The surface this nanobody covers on the YodL-like protein from Bacillaceae spans one face of a helix, a neighbouring turn between strands, and nearby loops bearing aromatic side chains. All structures and binding effects described here are computed, not measured.

Target sequence: MVRLWGKKMWMAKRVYEAVIFQTPRFGETKGYRQVCRITVTAADHREALSTLYRMFNVADLMPKNCQARFMGTGDIVLIDEGRKGQTYYRLCPDGWKPVERQRVC

Starting nanobody: QVQLVQSGGGLVQAGGSLRLSCAASVRGVSIESMGWYRQAPGKQRELVADITSSGNTNYADSGKGRFTISRDNAKNTVYLQMNRLKPEDTAVYYCHALVWGSGFKGAWGQGTQVTVSS

A model of the two together, with the target as the first chain:
Amino acid sequence: MVRLWGKKMWMAKRVYEAVIFQTPRFGETKGYRQVCRITVTAADHREALSTLYRMFNVADLMPKNCQARFMGTGDIVLIDEGRKGQTYYRLCPDGWKPVERQRVC
Amino acid sequence: QVQLVQSGGGLVQAGGSLRLSCAASVRGVSIESMGWYRQAPGKQRELVADITSSGNTNYADSGKGRFTISRDNAKNTVYLQMNRLKPEDTAVYYCHALVWGSGFKGAWGQGTQVTVSS
Repeated sequence: MVRLWGKKMWMAKRVYEAVIFQTPRFGETKGYRQVCRITVTAADHREALSTLYRMFNVADLMPKNCQARFMGTGDIVLIDEGRKGQTYYRLCPDGWKPVERQRVC
Repeated sequence: QVQLVQSGGGLVQAGGSLRLSCAASVRGVSIESMGWYRQAPGKQRELVADITSSGNTNYADSGKGRFTISRDNAKNTVYLQMNRLKPEDTAVYYCHALVWGSGFKGAWGQGTQVTVSS
């Protein structure tokens, strides 16, 4: 563990369960559907989302059992931590932003 | 750090074509995607097209079939070829980059006016 001005620089990695949602067509704002459920190992949500973005933008890395298009603006990722909570993120022009669950329907 | 410099644009008659360019200068971050947004008077800024570092493209319905996004990796430059332009395409067009440093963040170009006369 390395400290920098009262902040931890090193975090242990965890396994996160993630669910990918996409609209039927790129650019739509409603009608999201679950297209993939997958696990990702990361130190925090920020790293998990970055890993998923890269994984879903390289054809050889995309899960074979999912019918997802390449991940892009507007897509939603749920990080499902069970009883610790469920957090939905949308990829916006300024990055991943938390969104309310009702935005997924 | 990312700096986006746009070129192209201008006035064109309906049915005509324009090509927009956007050159990126980067230091200490990586570009994950680049793309184009547009904003017409009185409207919200909307996505037109984007392209990822892996070359994956997405197009909004408004320009699908008429607009083509492309990238020159050696020049860190993206292009938007706009064909069969309509008056409804009149807007300020903004280059955008999604960058990764300590998290994902967006960067914007200065904007370029495109005016399509009927």

Numbering runs sequentially along each chain and follows no antibody scheme. Each trial alters the working design, the best so far, which at first is the starting nanobody.

S to D at position 102 and G to S at 103, in CDR3, where the S102 backbone hydrogen-bonds to target R46 and G103 grazes it: keep or toss? Keep; predicted binding improves, and both changes enter the working design. The contacts stay the same, so they do not explain the gain, though a negative charge near the arginine may help.

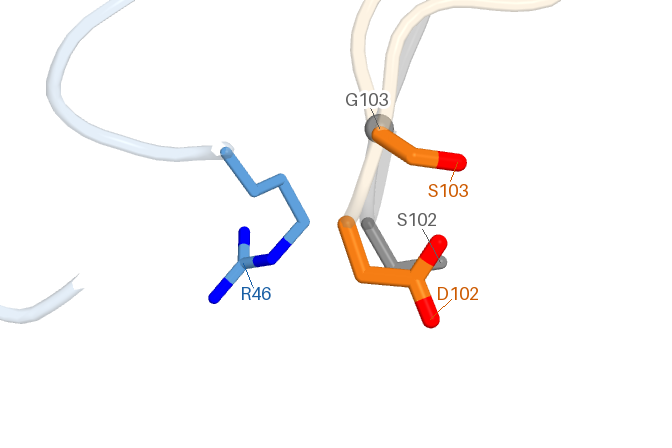
S to D at 102 and G to S at 103 beside target R46, with old side chains gray, new ones orange and target residues blue. Only one of the repeated predictions is pictured each time, with dashes for its possible hydrogen bonds; some don't hold up in repeat predictions, and the text doesn't count them.

Should I prioritize D to L at position 50, H to L at 96 and F to W at 104? Binder D50 grazes target F26 and T73, H96 rests on target P93 and hydrogen-bonds to its backbone, and F104 lies against target S50, Y53 and W96. No, deprioritize them; predicted binding falls. L50 settles against target F26, G72 and T73, while W104 gains target L91 and G95 but leaves S50. L96 still meets the proline but cannot bond to its backbone. That loss may contribute, although hydrogen bonds also form and break elsewhere.

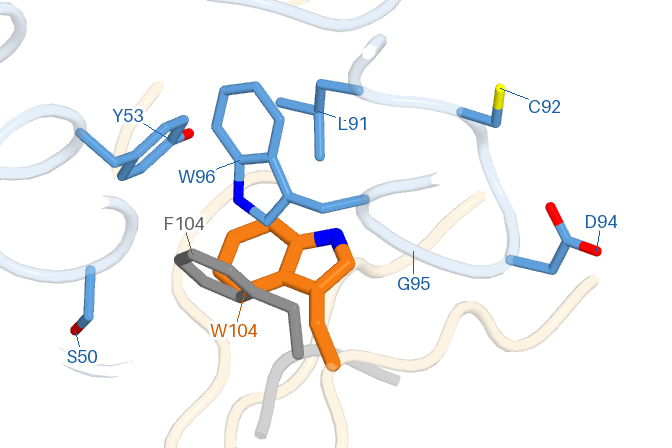
F to W at 104, among target S50, Y53, L91, G95 and W96.

Are E to I at position 32, N to H at 58 and W to F at 100 an upgrade, given that the old residues lean on target Y53, F26 and S50, respectively? Yes, they are a predicted upgrade, and all join the working design. I32 offers target Y53 a nonpolar partner, while F100 only skims target S50. H58 keeps target F26 and adds both packing and a backbone hydrogen bond at F70. A small ring with polar nitrogens plausibly suits this aromatic patch, but no change is tested alone.

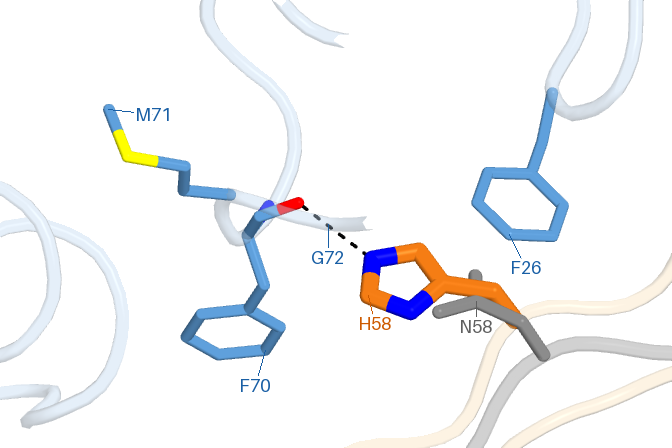
N to H at 58, near target F26, F70, M71 and G72.

S to V at position 33, D to S at 50, D to E at 102 and F to V at 104: keep or toss? Binder S33 brushes target Y53, D50 brushes target F26 and T73, the D102 backbone bonds to target R46, and F104 covers target S50, Y53 and W96. Toss; modelled binding worsens sharply. V33 sits more firmly on the tyrosine, position 50 loses steady contact, and E102 and V104 keep their partners. Valine may fill the phenylalanine's space poorly, and the loss of binder N56's hydrogen bonds to target N57 may add to the cost.

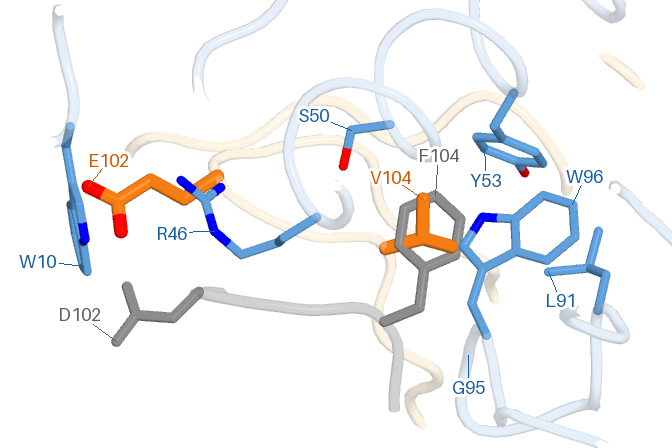
F to V at 104 and D to E at 102, with target R46, S50, Y53 and W96.

Should I prioritize I to L at position 32, T to H at 52, H to W at 58 and L to I at 98? Binder I32 meets target Y53, T52 grazes target Y53 and N57, H58 spans target F26 and F70, and L98 rests on target L91. No; predicted binding falls steeply. The variant has no reliable docked arrangement, so its contacts are unknown. Larger rings at 52 and 58 might crowd CDR2.

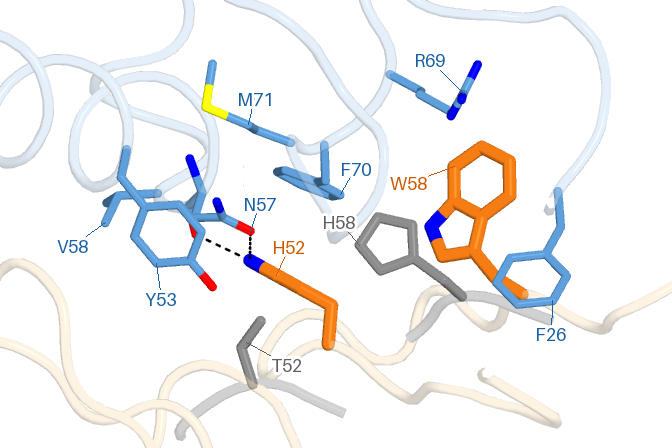
H to W at 58 and T to H at 52, with target F26, Y53, N57 and F70.

Are S to A at position 33 and K to E at 105 an upgrade, where S33 only skims target Y53 and K105 only skims target P93 and D94? No, they are predicted to be a sideways move, and the working design stays. The new residues touch just as lightly, and binder D61 loses its packing against target R25. Both positions seem peripheral enough to tolerate these changes, even the charge reversal.

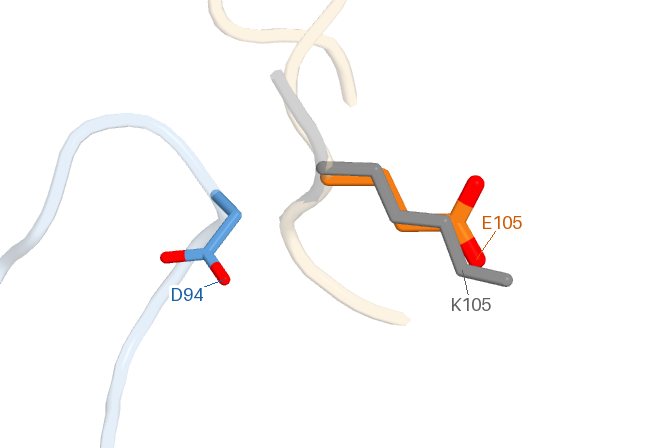
K to E at 105, beside target D94.

I to E at position 32 and F to M at 104, where I32 lies on target Y53 and F104 on target S50, Y53 and W96: keep or toss? Toss; computed binding worsens. E32 trades the tyrosine for a salt bridge with target R54, and M104 keeps the aromatic partners but loses the serine. An exposed charge pair may not repay the lost packing.

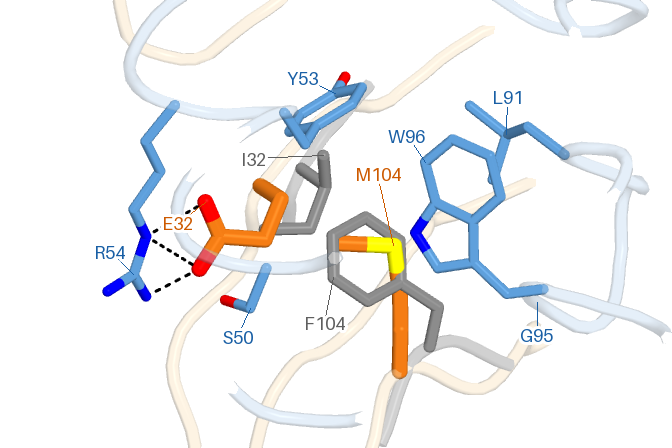
F to M at 104 and I to E at 32, with target S50, Y53, R54 and W96.

Should I prioritize H to Y at position 58 and Y to M at 59? Binder H58 sits against target F26 and F70 and bonds to the latter's backbone, while Y59 grazes target F26. No; expected binding drops greatly, and no dependable pose emerges. Tyrosine may be too long to reproduce histidine's hydrogen bond, though the change at 59 could also matter.

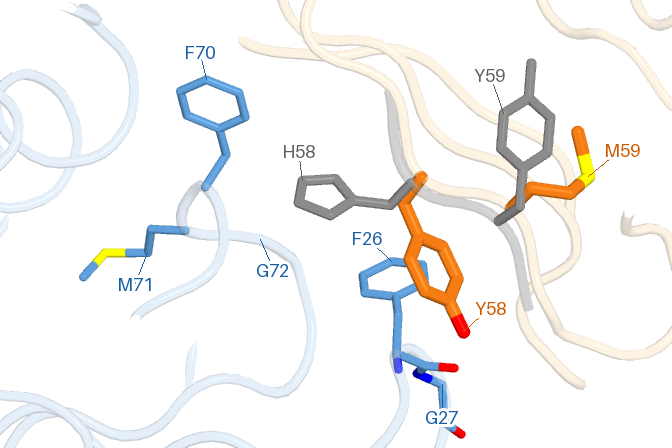
H to Y at 58 and Y to M at 59, overlaid on the working design's pose near target F26 and F70.

Are T to D at position 52 and G to W at 106 an upgrade, with T52 lightly touching target Y53 and N57, and G106 lightly touching target P93 and D94? No, they are a large predicted downgrade. The nanobody's placement becomes uncertain. Light contact need not mean spare room: glycine may allow a close approach or a backbone shape that tryptophan cannot.

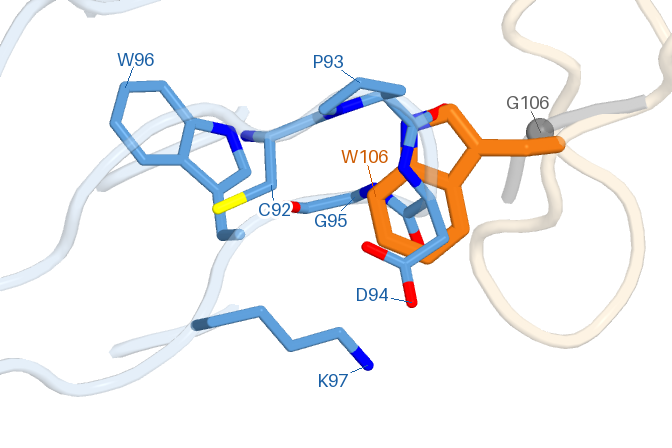
G to W at 106, overlaid on the working design's pose near target P93, D94 and G95.

T to L at position 52, N to Y at 56, Y to V at 59 and G to N at 106: keep or toss? Binder N56 hydrogen-bonds to target N57 and rests on F70, while T52 grazes target Y53 and N57, Y59 target F26, and G106 target P93 and D94. Toss; predicted binding is far worse. There is no trustworthy pose to inspect, but a bulky tyrosine is unlikely to preserve asparagine's hydrogen bonds.

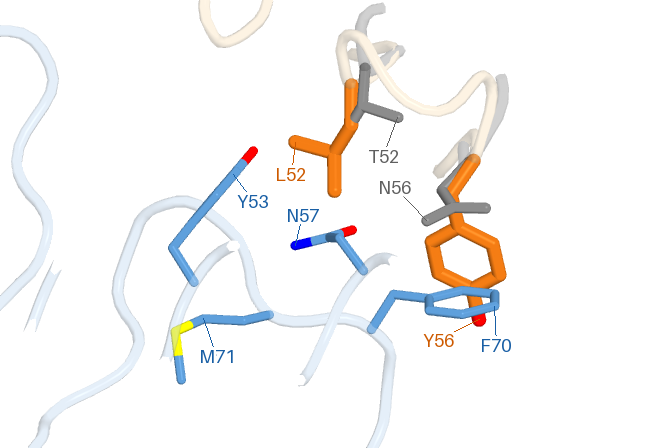
N to Y at 56 and T to L at 52, overlaid on the working design's pose near target Y53, N57 and F70.

Should I prioritize N to L at position 56, L to W at 98 and G to M at 106? Binder N56 engages target N57 and F70, L98 meets target L91, and G106 skims target P93 and D94. No; modelled binding falls a long way, and the complex has no clear arrangement. Leucine's side chain cannot hydrogen-bond, and the added bulk at 98 and 106 may crowd the target's turn.

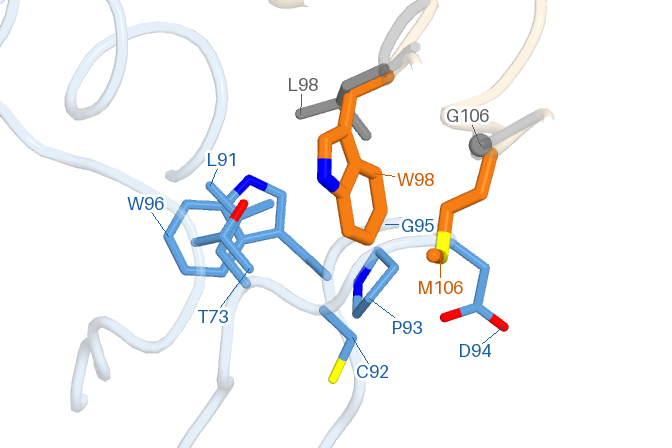
L to W at 98 and G to M at 106, overlaid on the working design's pose near target L91, P93 and D94.

Are Y to N at position 59, D to K at 102 and F to L at 104 an upgrade? Binder Y59 brushes target F26, the D102 backbone bonds to target R46, and F104 covers target S50, Y53 and W96. No, the prediction is a severe downgrade. N59 still brushes its partner, but K102 loses the hydrogen bond and L104 retains only target W96. Repulsion between lysine and arginine, together with reduced packing, probably loosens the hold on the helix.

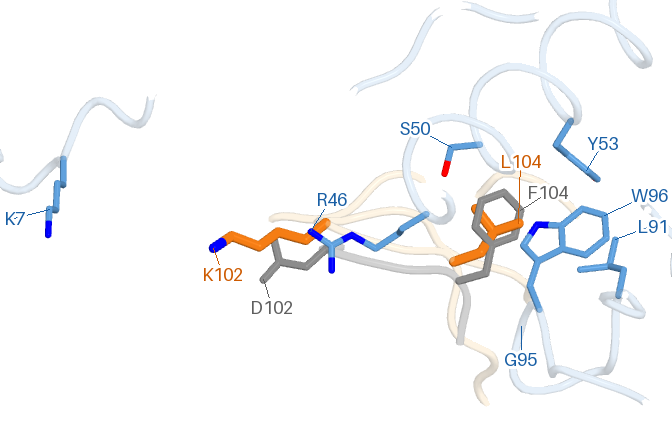
F to L at 104 and D to K at 102, with target R46, S50, Y53 and W96.

T to S at position 52, N to T at 56 and G to F at 106: keep or toss? Binder T52 skims target Y53 and N57, N56 bonds to target N57 and leans on F70, and G106 skims target P93 and D94. Toss; computed binding worsens greatly, with no settled pose. Threonine is polar but may not reach as asparagine does, and a ring at 106 may lack room.

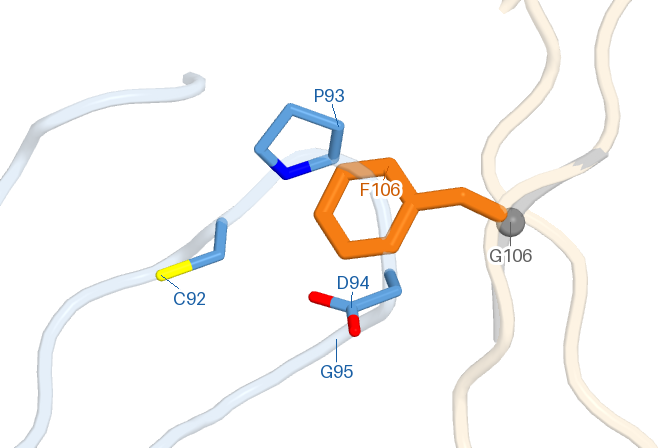
G to F at 106, overlaid on the working design's pose near target C92, P93, D94 and G95.

Should I prioritize S to Y at position 54, N to G at 56, L to D at 98 and F to N at 104? Binder S54 and N56 hydrogen-bond to target N57, L98 covers target L91, and F104 covers target S50, Y53 and W96. No; predicted binding plunges. The docking is too uncertain to read, but removing CDR2's bonding side chains while putting polar groups against a greasy patch probably harms both regions.

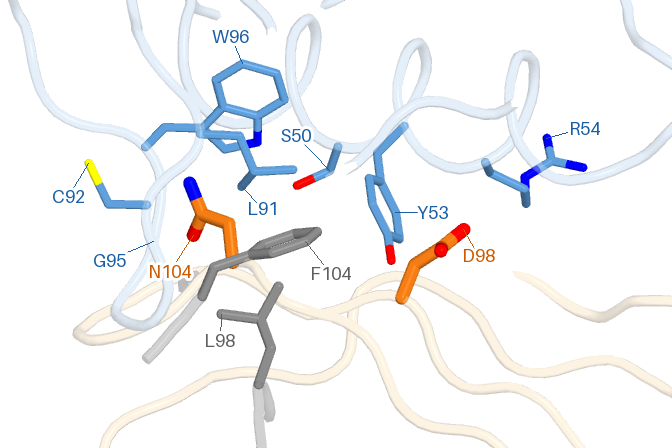
F to N at 104 and L to D at 98, with target S50, Y53, L91 and W96.

Are D to F at position 50, N to Y at 56, H to T at 58 and G to W at 106 an upgrade? Binder D50 grazes target F26 and T73, N56 and H58 bond to target N57 and F70 respectively, and G106 grazes target P93 and D94. No, they are a major downgrade in predicted binding, without a credible pose. Crowding by the new rings and lost hydrogen bonds are both plausible causes.

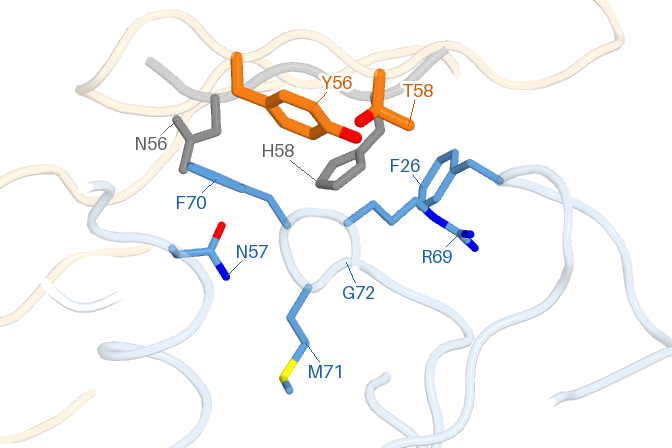
H to T at 58 and N to Y at 56, with target F26, N57 and F70.

H to R at position 96, F to T at 104 and K to L at 105: keep or toss? Binder H96 rests on and bonds to target P93, F104 lies across target S50, Y53 and W96, and K105 brushes target P93 and D94. Toss; expected binding is much weaker, and the placement is unresolved. Arginine may fit the proline's surroundings poorly, and threonine offers far less nonpolar surface than phenylalanine.

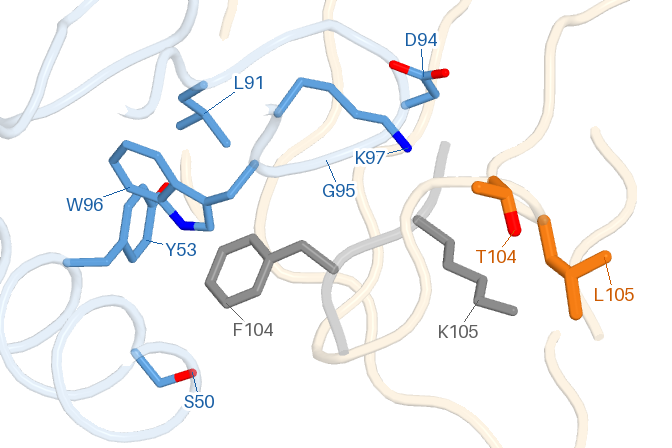
F to T at 104 and K to L at 105, overlaid on the working design's pose near target Y53, D94 and W96.

Should I prioritize L to M at position 98, S to G at 103, F to W at 104 and K to E at 105? Binder L98 meets target L91, S103 now rests against target R46, F104 covers target S50, Y53 and W96, and K105 grazes target P93 and D94. Yes; predicted binding rises, and all four changes enter the working design. M98 reaches both target L91 and P93, while G103 and E105 touch only lightly. W104 keeps phenylalanine's partners, adds target L91 and hydrogen-bonds to target S50. Its broad ring and NH group seem to suit this patch. Yet the same change appeared in a trial predicted to bind worse, so any benefit may depend on its companions.

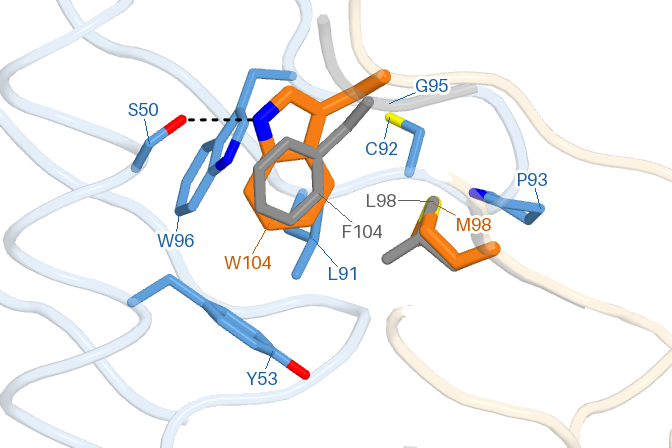
F to W at 104 and L to M at 98, with target S50, Y53, L91, P93 and W96.

This working design is the best overall, with a confidently modelled interface and predicted binding far better than the starting nanobody's.

Final sequence: QVQLVQSGGGLVQAGGSLRLSCAASVRGVSIISMGWYRQAPGKQRELVADITSSGNTHYADSGKGRFTISRDNAKNTVYLQMNRLKPEDTAVYYCHAMVFGDGWEGAWGQGTQVTVSS

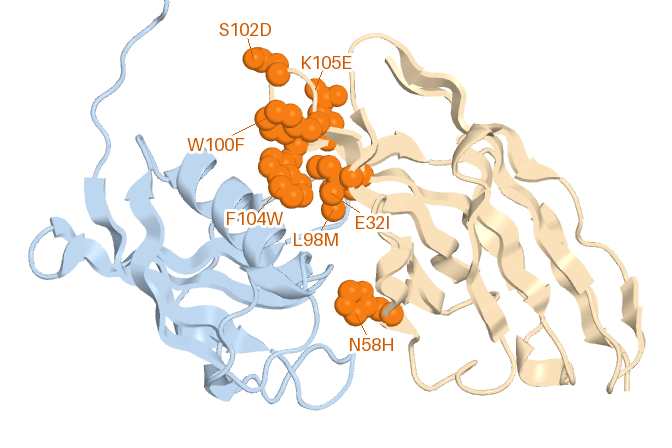
The whole final complex, with the target pale blue, the binder pale orange and side chains that differ from the start as orange spheres.

The predictions favor a binder that covers target Y53, L91 and W96 with nonpolar side chains: an aromatic ring at 104, methionine or leucine at 98, and isoleucine at 32. They also favor compact hydrogen-bonding residues, with binder N56 facing target N57, H58 against target F26 and F70, and H96 at target P93. Aspartate at 102 suits the neighbourhood of target R46. The framework contributes too, with binder Y37 and W108 on target P93, L47 on target F26 and T73, and D61 in a salt bridge with target R25.

The predictions disfavor variants that lose the ring at 104, replace N56, H58 or H96, put lysine at 102, or alter T52 or G106, light as the contacts of those last two are. Because every trial combines changes, these preferences are inferred from patterns and are not established for any single position.